# Substitutions in a nanobody against a glutaredoxin domain

The surface this nanobody covers is a patchwork of helix ends and loops on a glutaredoxin domain-containing protein from Microbacteriaceae. It offers leucine, valine and proline side chains, exposed backbone for hydrogen bonding, and charged residues nearby. All structures and binding effects described here come from calculation, not experiment.

Target sequence: MSASTTPAELPGTVLVYGRVDCTDTQRTRALLERLAVPAEFLDVESDAALAREAARLGGGPRVPVVRFPDGTVEVEPSDELVLDRLGLER

Starting nanobody: QVQLQESGGGLVQAGGSLRLSCAASAALSSFYQMGWYRQAPGKERAAAAAARGNTTVYAADSVKGRFTISRDNAKNTVYLQMNSLKPEDTAVYYCAAWDASRGLRFYWGQGTQVTVSS

Here is the predicted structure of the unmutated complex.
């Protein structure tokens, strides 16, 4: 199995590393879903490689870790920050 | 620069149907994803339906089974078929596209008003 946890869809999707039971992960996923943002959820509890990648990108254990299409990364971003980064405000 | 122009909005009775059209200034194959968003008075703008190519990848629970997104590549046009319309579907509808040619870039149209009377 190729490393599907590494984004293969350059540059077309937002990557959300997180846990299903994490409230902040749930909030960010719901925002992206409501706005039909091209995004992929990467469950760090399903695969230790995903957990390591999320920790590497975010610099620690906190989730969600969001990688935007331009390669920038935000840890536990607010909804407002996500919208700003994607140009979806207004 | 991408331009999207919606048409087909108007006043319709509950239970009726409308088809919205969105003419794009570029070939539809140049977009990663296209969709329809709507904003009702006092509400946040939200996606109604979206597709990648001919595959629907999103439909809001409130419109599933009633709204269908489709396209005509030869005309550079995306459609939203809206059936069994309800007063709560009243909103400005926006065509939108995600262009992934140099990072993910998002474009909106100018919007078309749909009003569903009871």
């Amino acid at each position: 199995m190729s490393a599907s946890t590494t984004p293969a869809e350059l540059p077309g999707t937002v990557l959300v590393y997180g846990r299903v039971d994490c409230t902040d992960t749930q909030r960010t996923r719901a925002l992206l879903e409501r706005l039909a943002v091209p995004a992929e959820f990467l469950d760090v509890e399903s695969d230790a490689a995903l957990a390591r990648e999320a920790a590497r990108l975010g610099g620690g254990p906190r989730v969600p870790v969001v990688r935007f299409p331009d390669g920038t990364v935000e840890v536990e971003p607010s909804d407002e920050l996500v919208l700003d980064r994607l140009g979806l405000e207004r | 620069q991408v331009q999207l122009q919606e048409s087909g909005g108007g006043l319709v009775q509950a239970g009726g149907s409308l088809r919205l059209s969105c003419a794009a200034s570029a070939a539809l194959s140049s977009f990663y994803q296209m969709g329809w968003y709507r904003q009702a008075p006092g509400k946040e703008r939200a996606a109604a339906a979206a597709a990648r190519g001919n595959t629907t990848v999103y439909a809001a629970d409130s419109v599933k089974g009633r709204f269908t997104i489709s396209r005509d590549n030869a005309k550079n046009t995306v459609y939203l078929q809206m059936n069994s319309l309800k007063p709560e579907d009243t909103a400005v509808y926006y065509c939108a596209a995600w262009d992934a040619s140099r990072g993910l870039r998002f474009y909106w149209g100018q919007g078309t008003q749909v009003t569903v009377s009871s």

Residues are numbered sequentially along each chain, without an antibody numbering scheme. Each variant is built on and compared with the template, the best design up to that point. Substitutions are always in the nanobody.

At the start, the nanobody's framework grips the end of a target helix: E44 forms a salt bridge with target R34, while Y37, R45 and A47 hydrogen-bond to target R34 and L35. CDR1 lies against target P38, and CDR3 covers a hydrophobic patch that includes target V37, L86 and L88.

## S to T at position 30

Changing S to T at position 30 in CDR1 is predicted to be neutral. Neither residue makes a lasting contact with the target, so the added methyl group has no obvious partner. The template is unchanged.

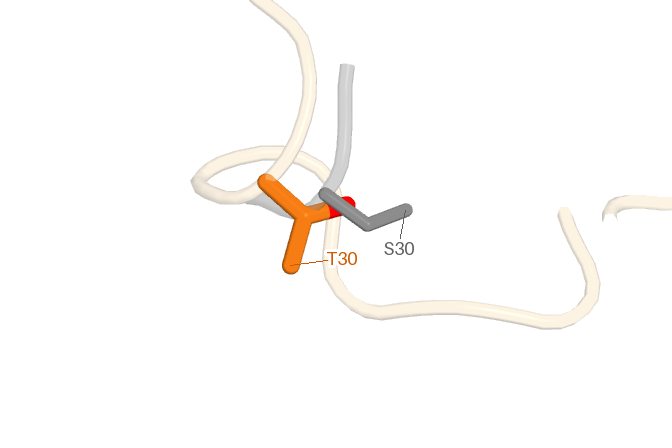
S to T at position 30, with no target residue close enough to draw; the close-ups show old side chains in gray, new ones in orange and target residues in blue. Here and below, any dashes link polar atoms that lie close in one sampled model; the description keeps to bonds found in a majority of the models.

## Y to L at position 58

Replacing Y with L at position 58 in CDR2 is expected to reduce affinity. The tyrosine rests against target E33 and A36, whereas the leucine variant cannot be placed reliably on the target. A shorter, branched side chain may be unable to cover this helix end as the flat ring does. Y58 stays.

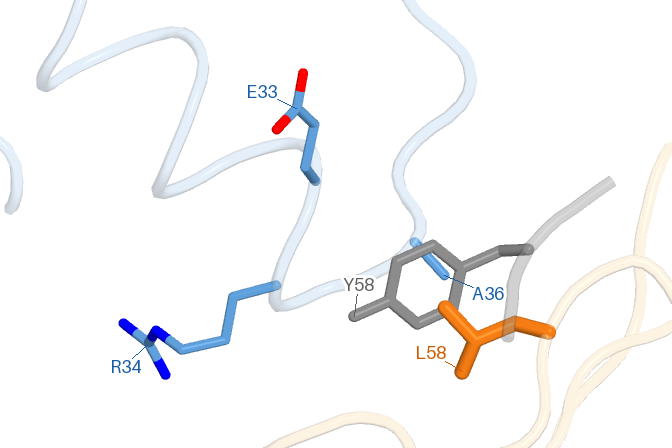
Y to L at position 58, with target E33, R34 and A36.

## L to I at position 104

L to I at position 104 in CDR3 is predicted to leave binding about the same. Leucine touches target G12, P38 and P69, while isoleucine only grazes P69. Elsewhere, nanobody W98 gains target V14 and P69, and R105 gains target L86, although A46 loses target R34. These shifts may offset one another, and the template keeps leucine.

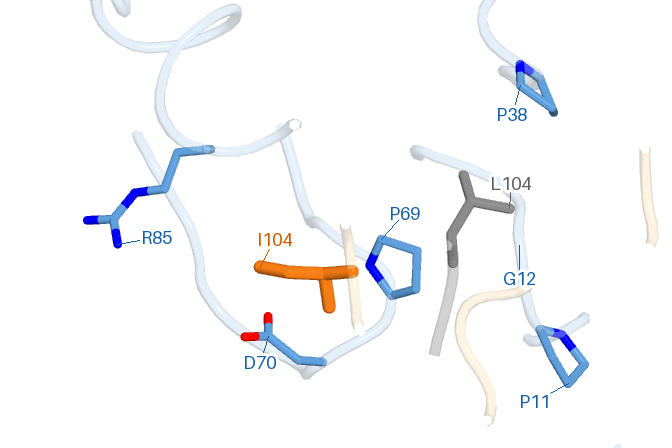
L to I at position 104, with target residues including G12, P38 and P69.

## Q to E at position 33 and F to R at position 106

Together, Q to E at position 33 and F to R at position 106 are predicted to be strongly deleterious. In the template, Q33 in CDR1 hydrogen-bonds to the backbone of target A36 and touches P38, while F106 in CDR3 lies against target L88. The variant has no dependable bound arrangement. Glutamate lacks glutamine's side-chain hydrogen-bond donor, and arginine brings charge to a hydrophobic patch, so either could be responsible. Neither is kept.

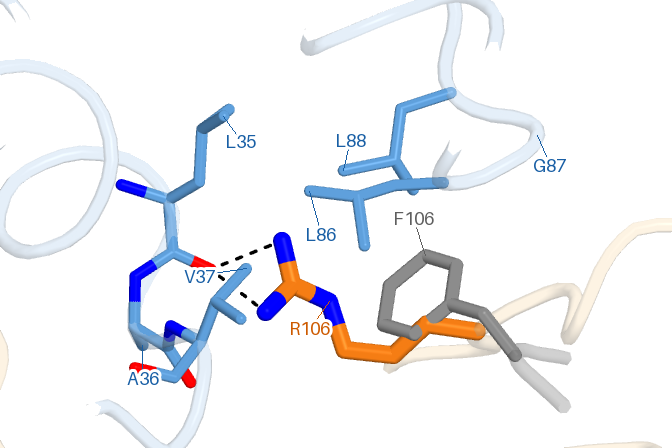
F to R at position 106, with target residues including V37, L86 and L88.

## L to Y at position 104

Substituting L with Y at position 104 is expected to enhance affinity. Tyrosine keeps target G12 and P69, gives up P38 and reaches D70. Nanobody W98 trades target V37 for P69, F106 picks up V37, and W108 gains a hydrogen bond to the backbone of target G87. The longer ring, with its polar tip, plausibly suits a proline next to an aspartate better than leucine or isoleucine does. This variant becomes the template.

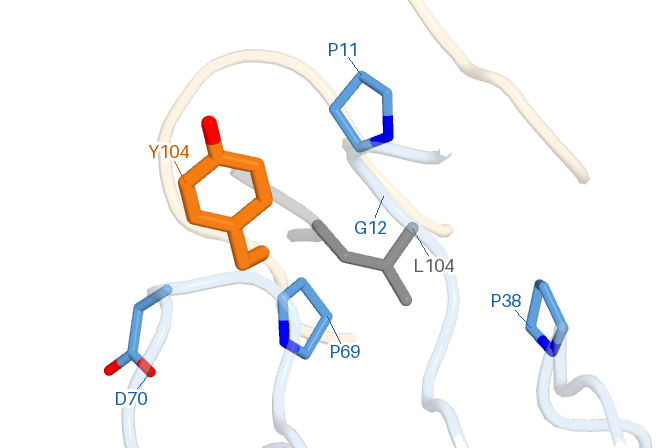
L to Y at position 104, with target residues including G12, P69 and D70.

## Y to H at position 32

In CDR1, Y to H at position 32 is predicted to weaken binding. Tyrosine sits against target P38, but histidine contacts P11 instead. Aromatic rings pair well with proline, and the smaller, more polar imidazole may be a poorer cover for P38. Y32 is retained.

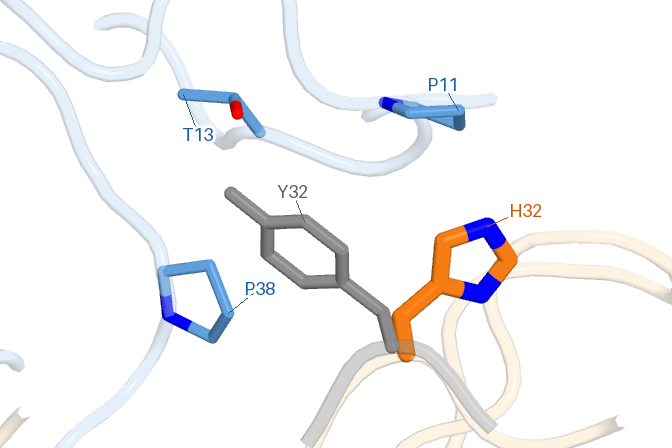
Y to H at position 32, with target P11, T13 and P38.

## R to L at position 105

Exchanging R for L at position 105 in CDR3 is predicted to be deleterious. Arginine leans on target L86, whereas leucine only brushes R85, L86 and G87. Nanobody Y58 gains target E33, but F106 loses its backbone hydrogen bond to target L86. Arginine's long, flexible chain may help hold the two backbones together, which added hydrophobicity does not guarantee. R105 stays.

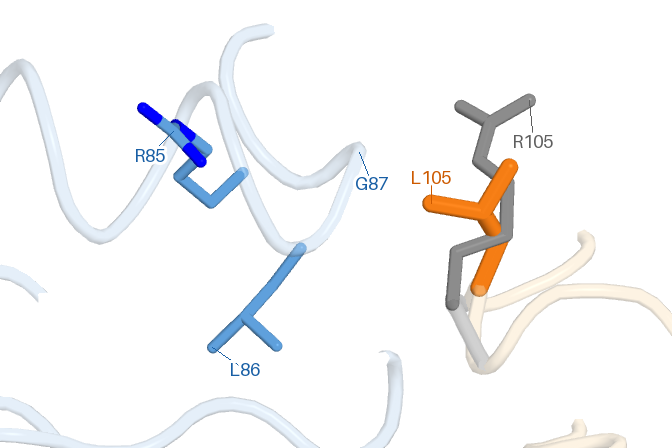
R to L at position 105, with target R85, L86 and G87.

## R to L at position 52

R to L at position 52 in CDR2 is expected to reduce affinity sharply. The arginine makes only a glancing contact with target P38, yet without it the complex can no longer be modelled with confidence. So light a contact does not explain so large an effect. The substitution is dropped.

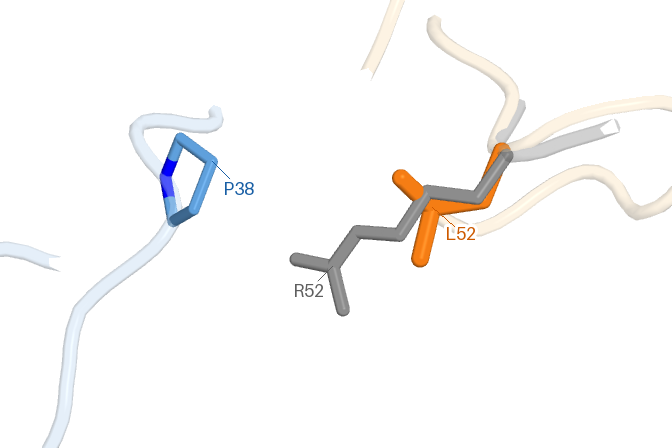
R to L at position 52, with target P38.

## R to T at position 102

Changing R to T at position 102 in CDR3 is predicted to be beneficial. Neither side chain engages the target consistently, so contacts offer no explanation, though an effect on loop shape or overall charge is possible. T102 joins Y104 in the template.

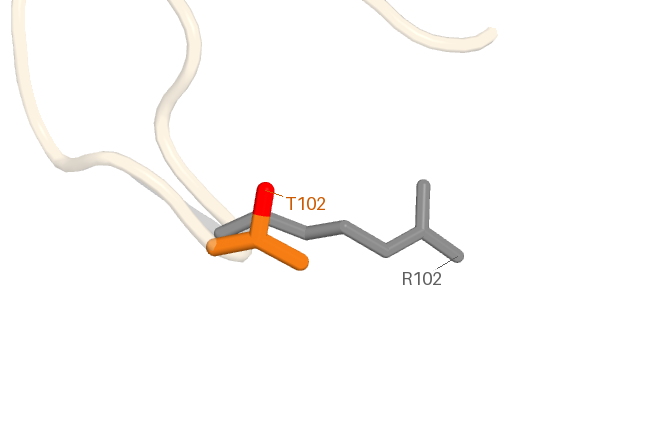
R to T at position 102, with no target residue close enough to draw.

## S to T at position 30, with Y104 and T102

On this template, S to T at position 30 is predicted to weaken binding. The position still stays clear of the target, but framework R45 loses its contact with target E89 and its backbone hydrogen bond to target R90. How the change reaches that far is unclear. A substitution that looks neutral in one background need not be so in another, and S30 stays.

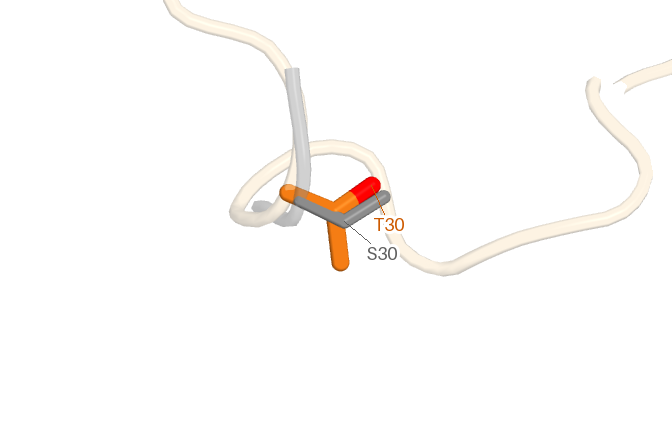
S to T at position 30, with no target residue in drawing range.

## W to Y at position 98 and S to N at position 101

Combining W to Y at position 98 with S to N at position 101, both in CDR3, is expected to enhance affinity greatly. Like tryptophan, tyrosine hydrogen-bonds to the backbone of target G12 and lies against G12 and P38, but it gives up P69 and L86. Nanobody A100 also loses target G12, and position 101 has no persistent contact before or after.

The predicted gain thus comes with less contact. The smaller ring might fit more comfortably, or asparagine might favor a useful loop shape, but their effects cannot be separated. Both enter the template.

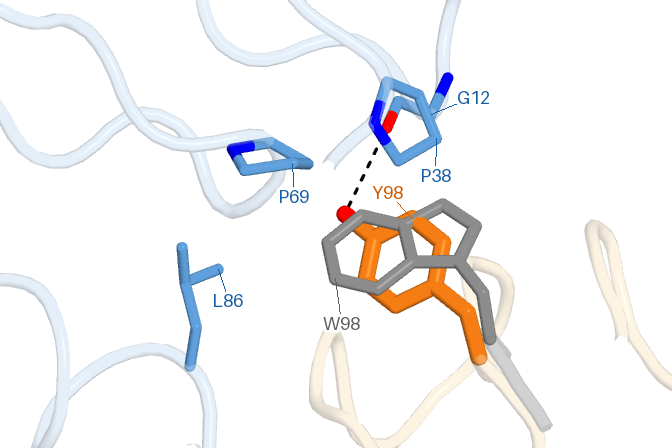
W to Y at position 98, with target G12, P38, P69 and L86.

## Y to F at position 98 and R to H at position 105

Y to F at position 98, paired with R to H at position 105, is predicted to weaken binding severely. No convincing complex emerges. Phenylalanine lacks the hydroxyl that probably bonds to target G12, and histidine may not reproduce arginine's fit against target L86 and G87. Either loss could matter, and the template stands.

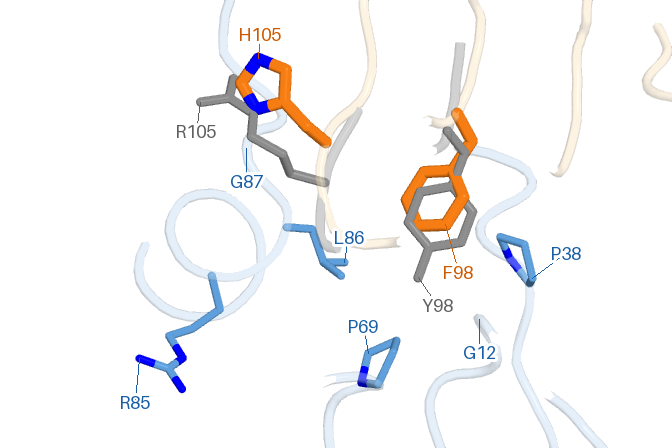
Y to F at position 98 and R to H at position 105, with target residues including G12, P38, L86 and G87.

## Y to V at position 98 and F to L at position 106

The variant with Y to V at position 98 and F to L at position 106 is predicted to be highly deleterious. Its placement on the target is uncertain. Template F106 contacts target V37 and L88 and forms a backbone hydrogen bond with L86, while Y98 covers target G12 and P38. Smaller aliphatic residues may leave either site underfilled. Both are discarded.

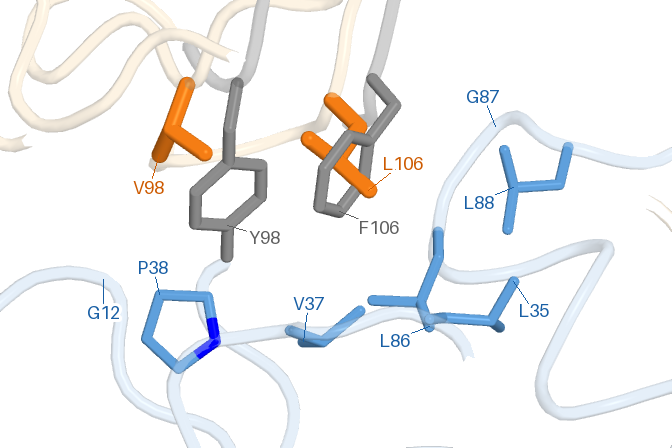
Y to V at position 98 and F to L at position 106, with target residues including G12, V37, P38 and L88.

## Y to H at position 98 and F to Y at position 106

Introducing Y to H at position 98 alongside F to Y at position 106 is expected to reduce affinity substantially. Both positions remain aromatic, yet the binding mode is unresolved. Histidine may fall short of target G12, or the new hydroxyl may sit poorly near target V37 and L88. The template keeps Y98 and F106.

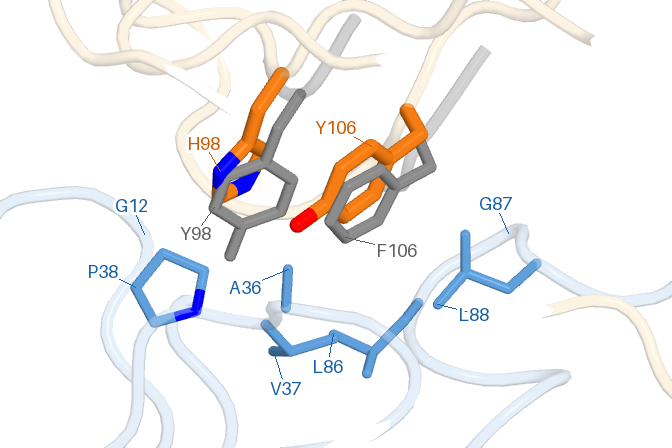
Y to H at position 98 and F to Y at position 106, with target residues including G12, V37, P38 and L88.

## N to G at position 54

N to G at position 54 in CDR2 is predicted to be neutral. Neither residue has a regular partner on the target, consistent with a side chain that contributes little. The template remains as it is.

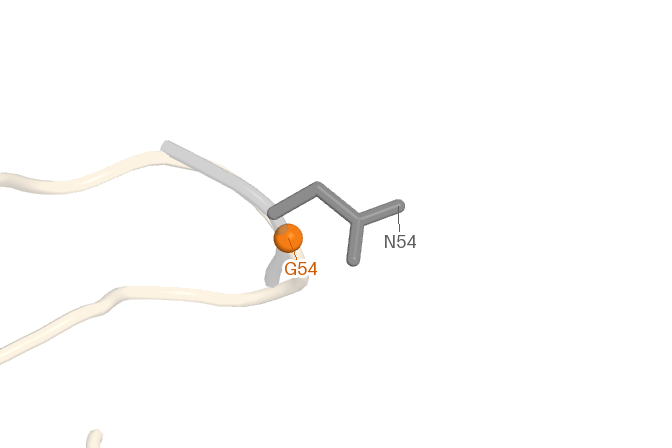
N to G at position 54, with no target residue close enough to draw.

## Q to M at position 33

Replacing Q with M at position 33 is expected to have little effect on affinity. Methionine keeps target P38 but loses the hydrogen bond to target A36. Meanwhile, nanobody Y32 gains target P11 and F106 gains side-chain contact with target L86, which may compensate. Q33 is retained.

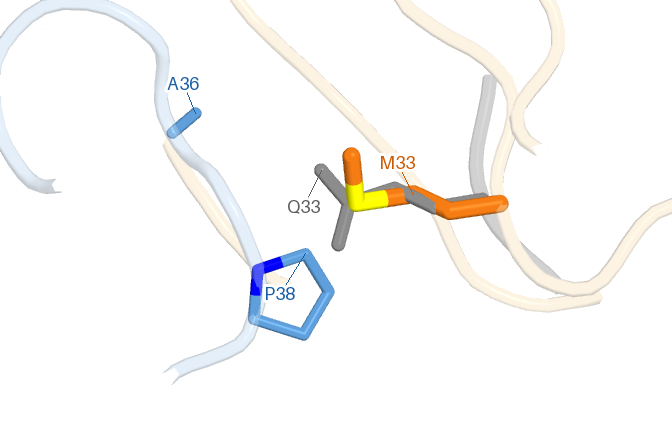
Q to M at position 33, with target A36 and P38.

## Q to I at position 33

Q to I at position 33 is predicted to weaken binding markedly. Isoleucine also keeps target P38 and loses the bond to A36. Since methionine tolerates that loss, the missing bond alone is an unlikely cause. Branching close to the backbone may fit badly where flexible, linear chains are accepted. Q33 stays.

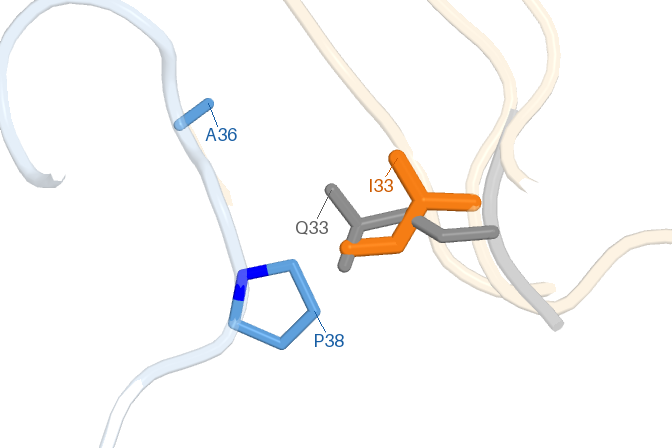
Q to I at position 33, with target A36 and P38.

## The final design

The best design carries four substitutions, all in CDR3: W to Y at position 98, S to N at 101, R to T at 102 and L to Y at 104. It is expected to bind far more strongly than the starting nanobody, and its interface is modelled with confidence.

Final nanobody: QVQLQESGGGLVQAGGSLRLSCAASAALSSFYQMGWYRQAPGKERAAAAAARGNTTVYAADSVKGRFTISRDNAKNTVYLQMNSLKPEDTAVYYCAAYDANTGYRFYWGQGTQVTVSS

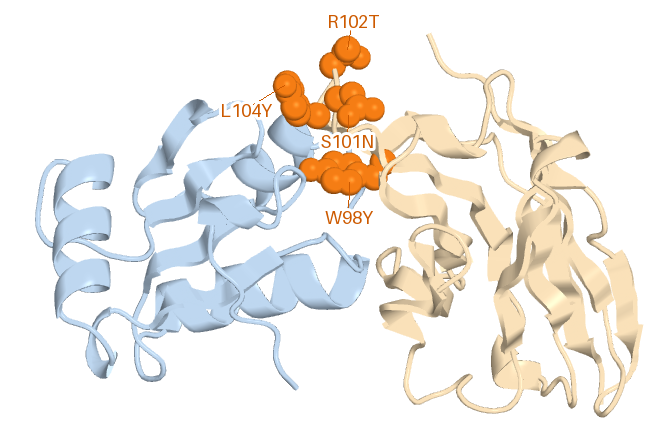
The final complex, with the target in pale blue, the nanobody in pale orange and the substituted side chains as orange spheres.

## What this target wants from a binder

The predictions favor aromatic coverage of the target's loops and hydrophobic patch. Nanobody Y32 and Y98 cover target G12 and P38, with Y98 also bonding to the G12 backbone. Y104 reaches target P69 and D70, Y58 covers target A36, and F106 sits against target V37 and L88. The preferences for Y98 and F106 rest only on paired substitutions.

The framework contacts persist, though they were never varied. Nanobody Y37, R45 and A47 hydrogen-bond to target R34 and L35, E44 forms salt bridges with target R34 and R90, and W108 bonds to the backbone of target G87.

The predictions also favor arginine at nanobody positions 52 and 105, and an uncharged, unbranched glutamine or methionine at 33. They disfavor leucine at 52, 58 and 105, histidine at 32, isoleucine at 33 and, in the improved background, threonine at 30. Positions away from the contact surface deserve attention too: threonine is favored over arginine at 102 with no lasting contact to account for it.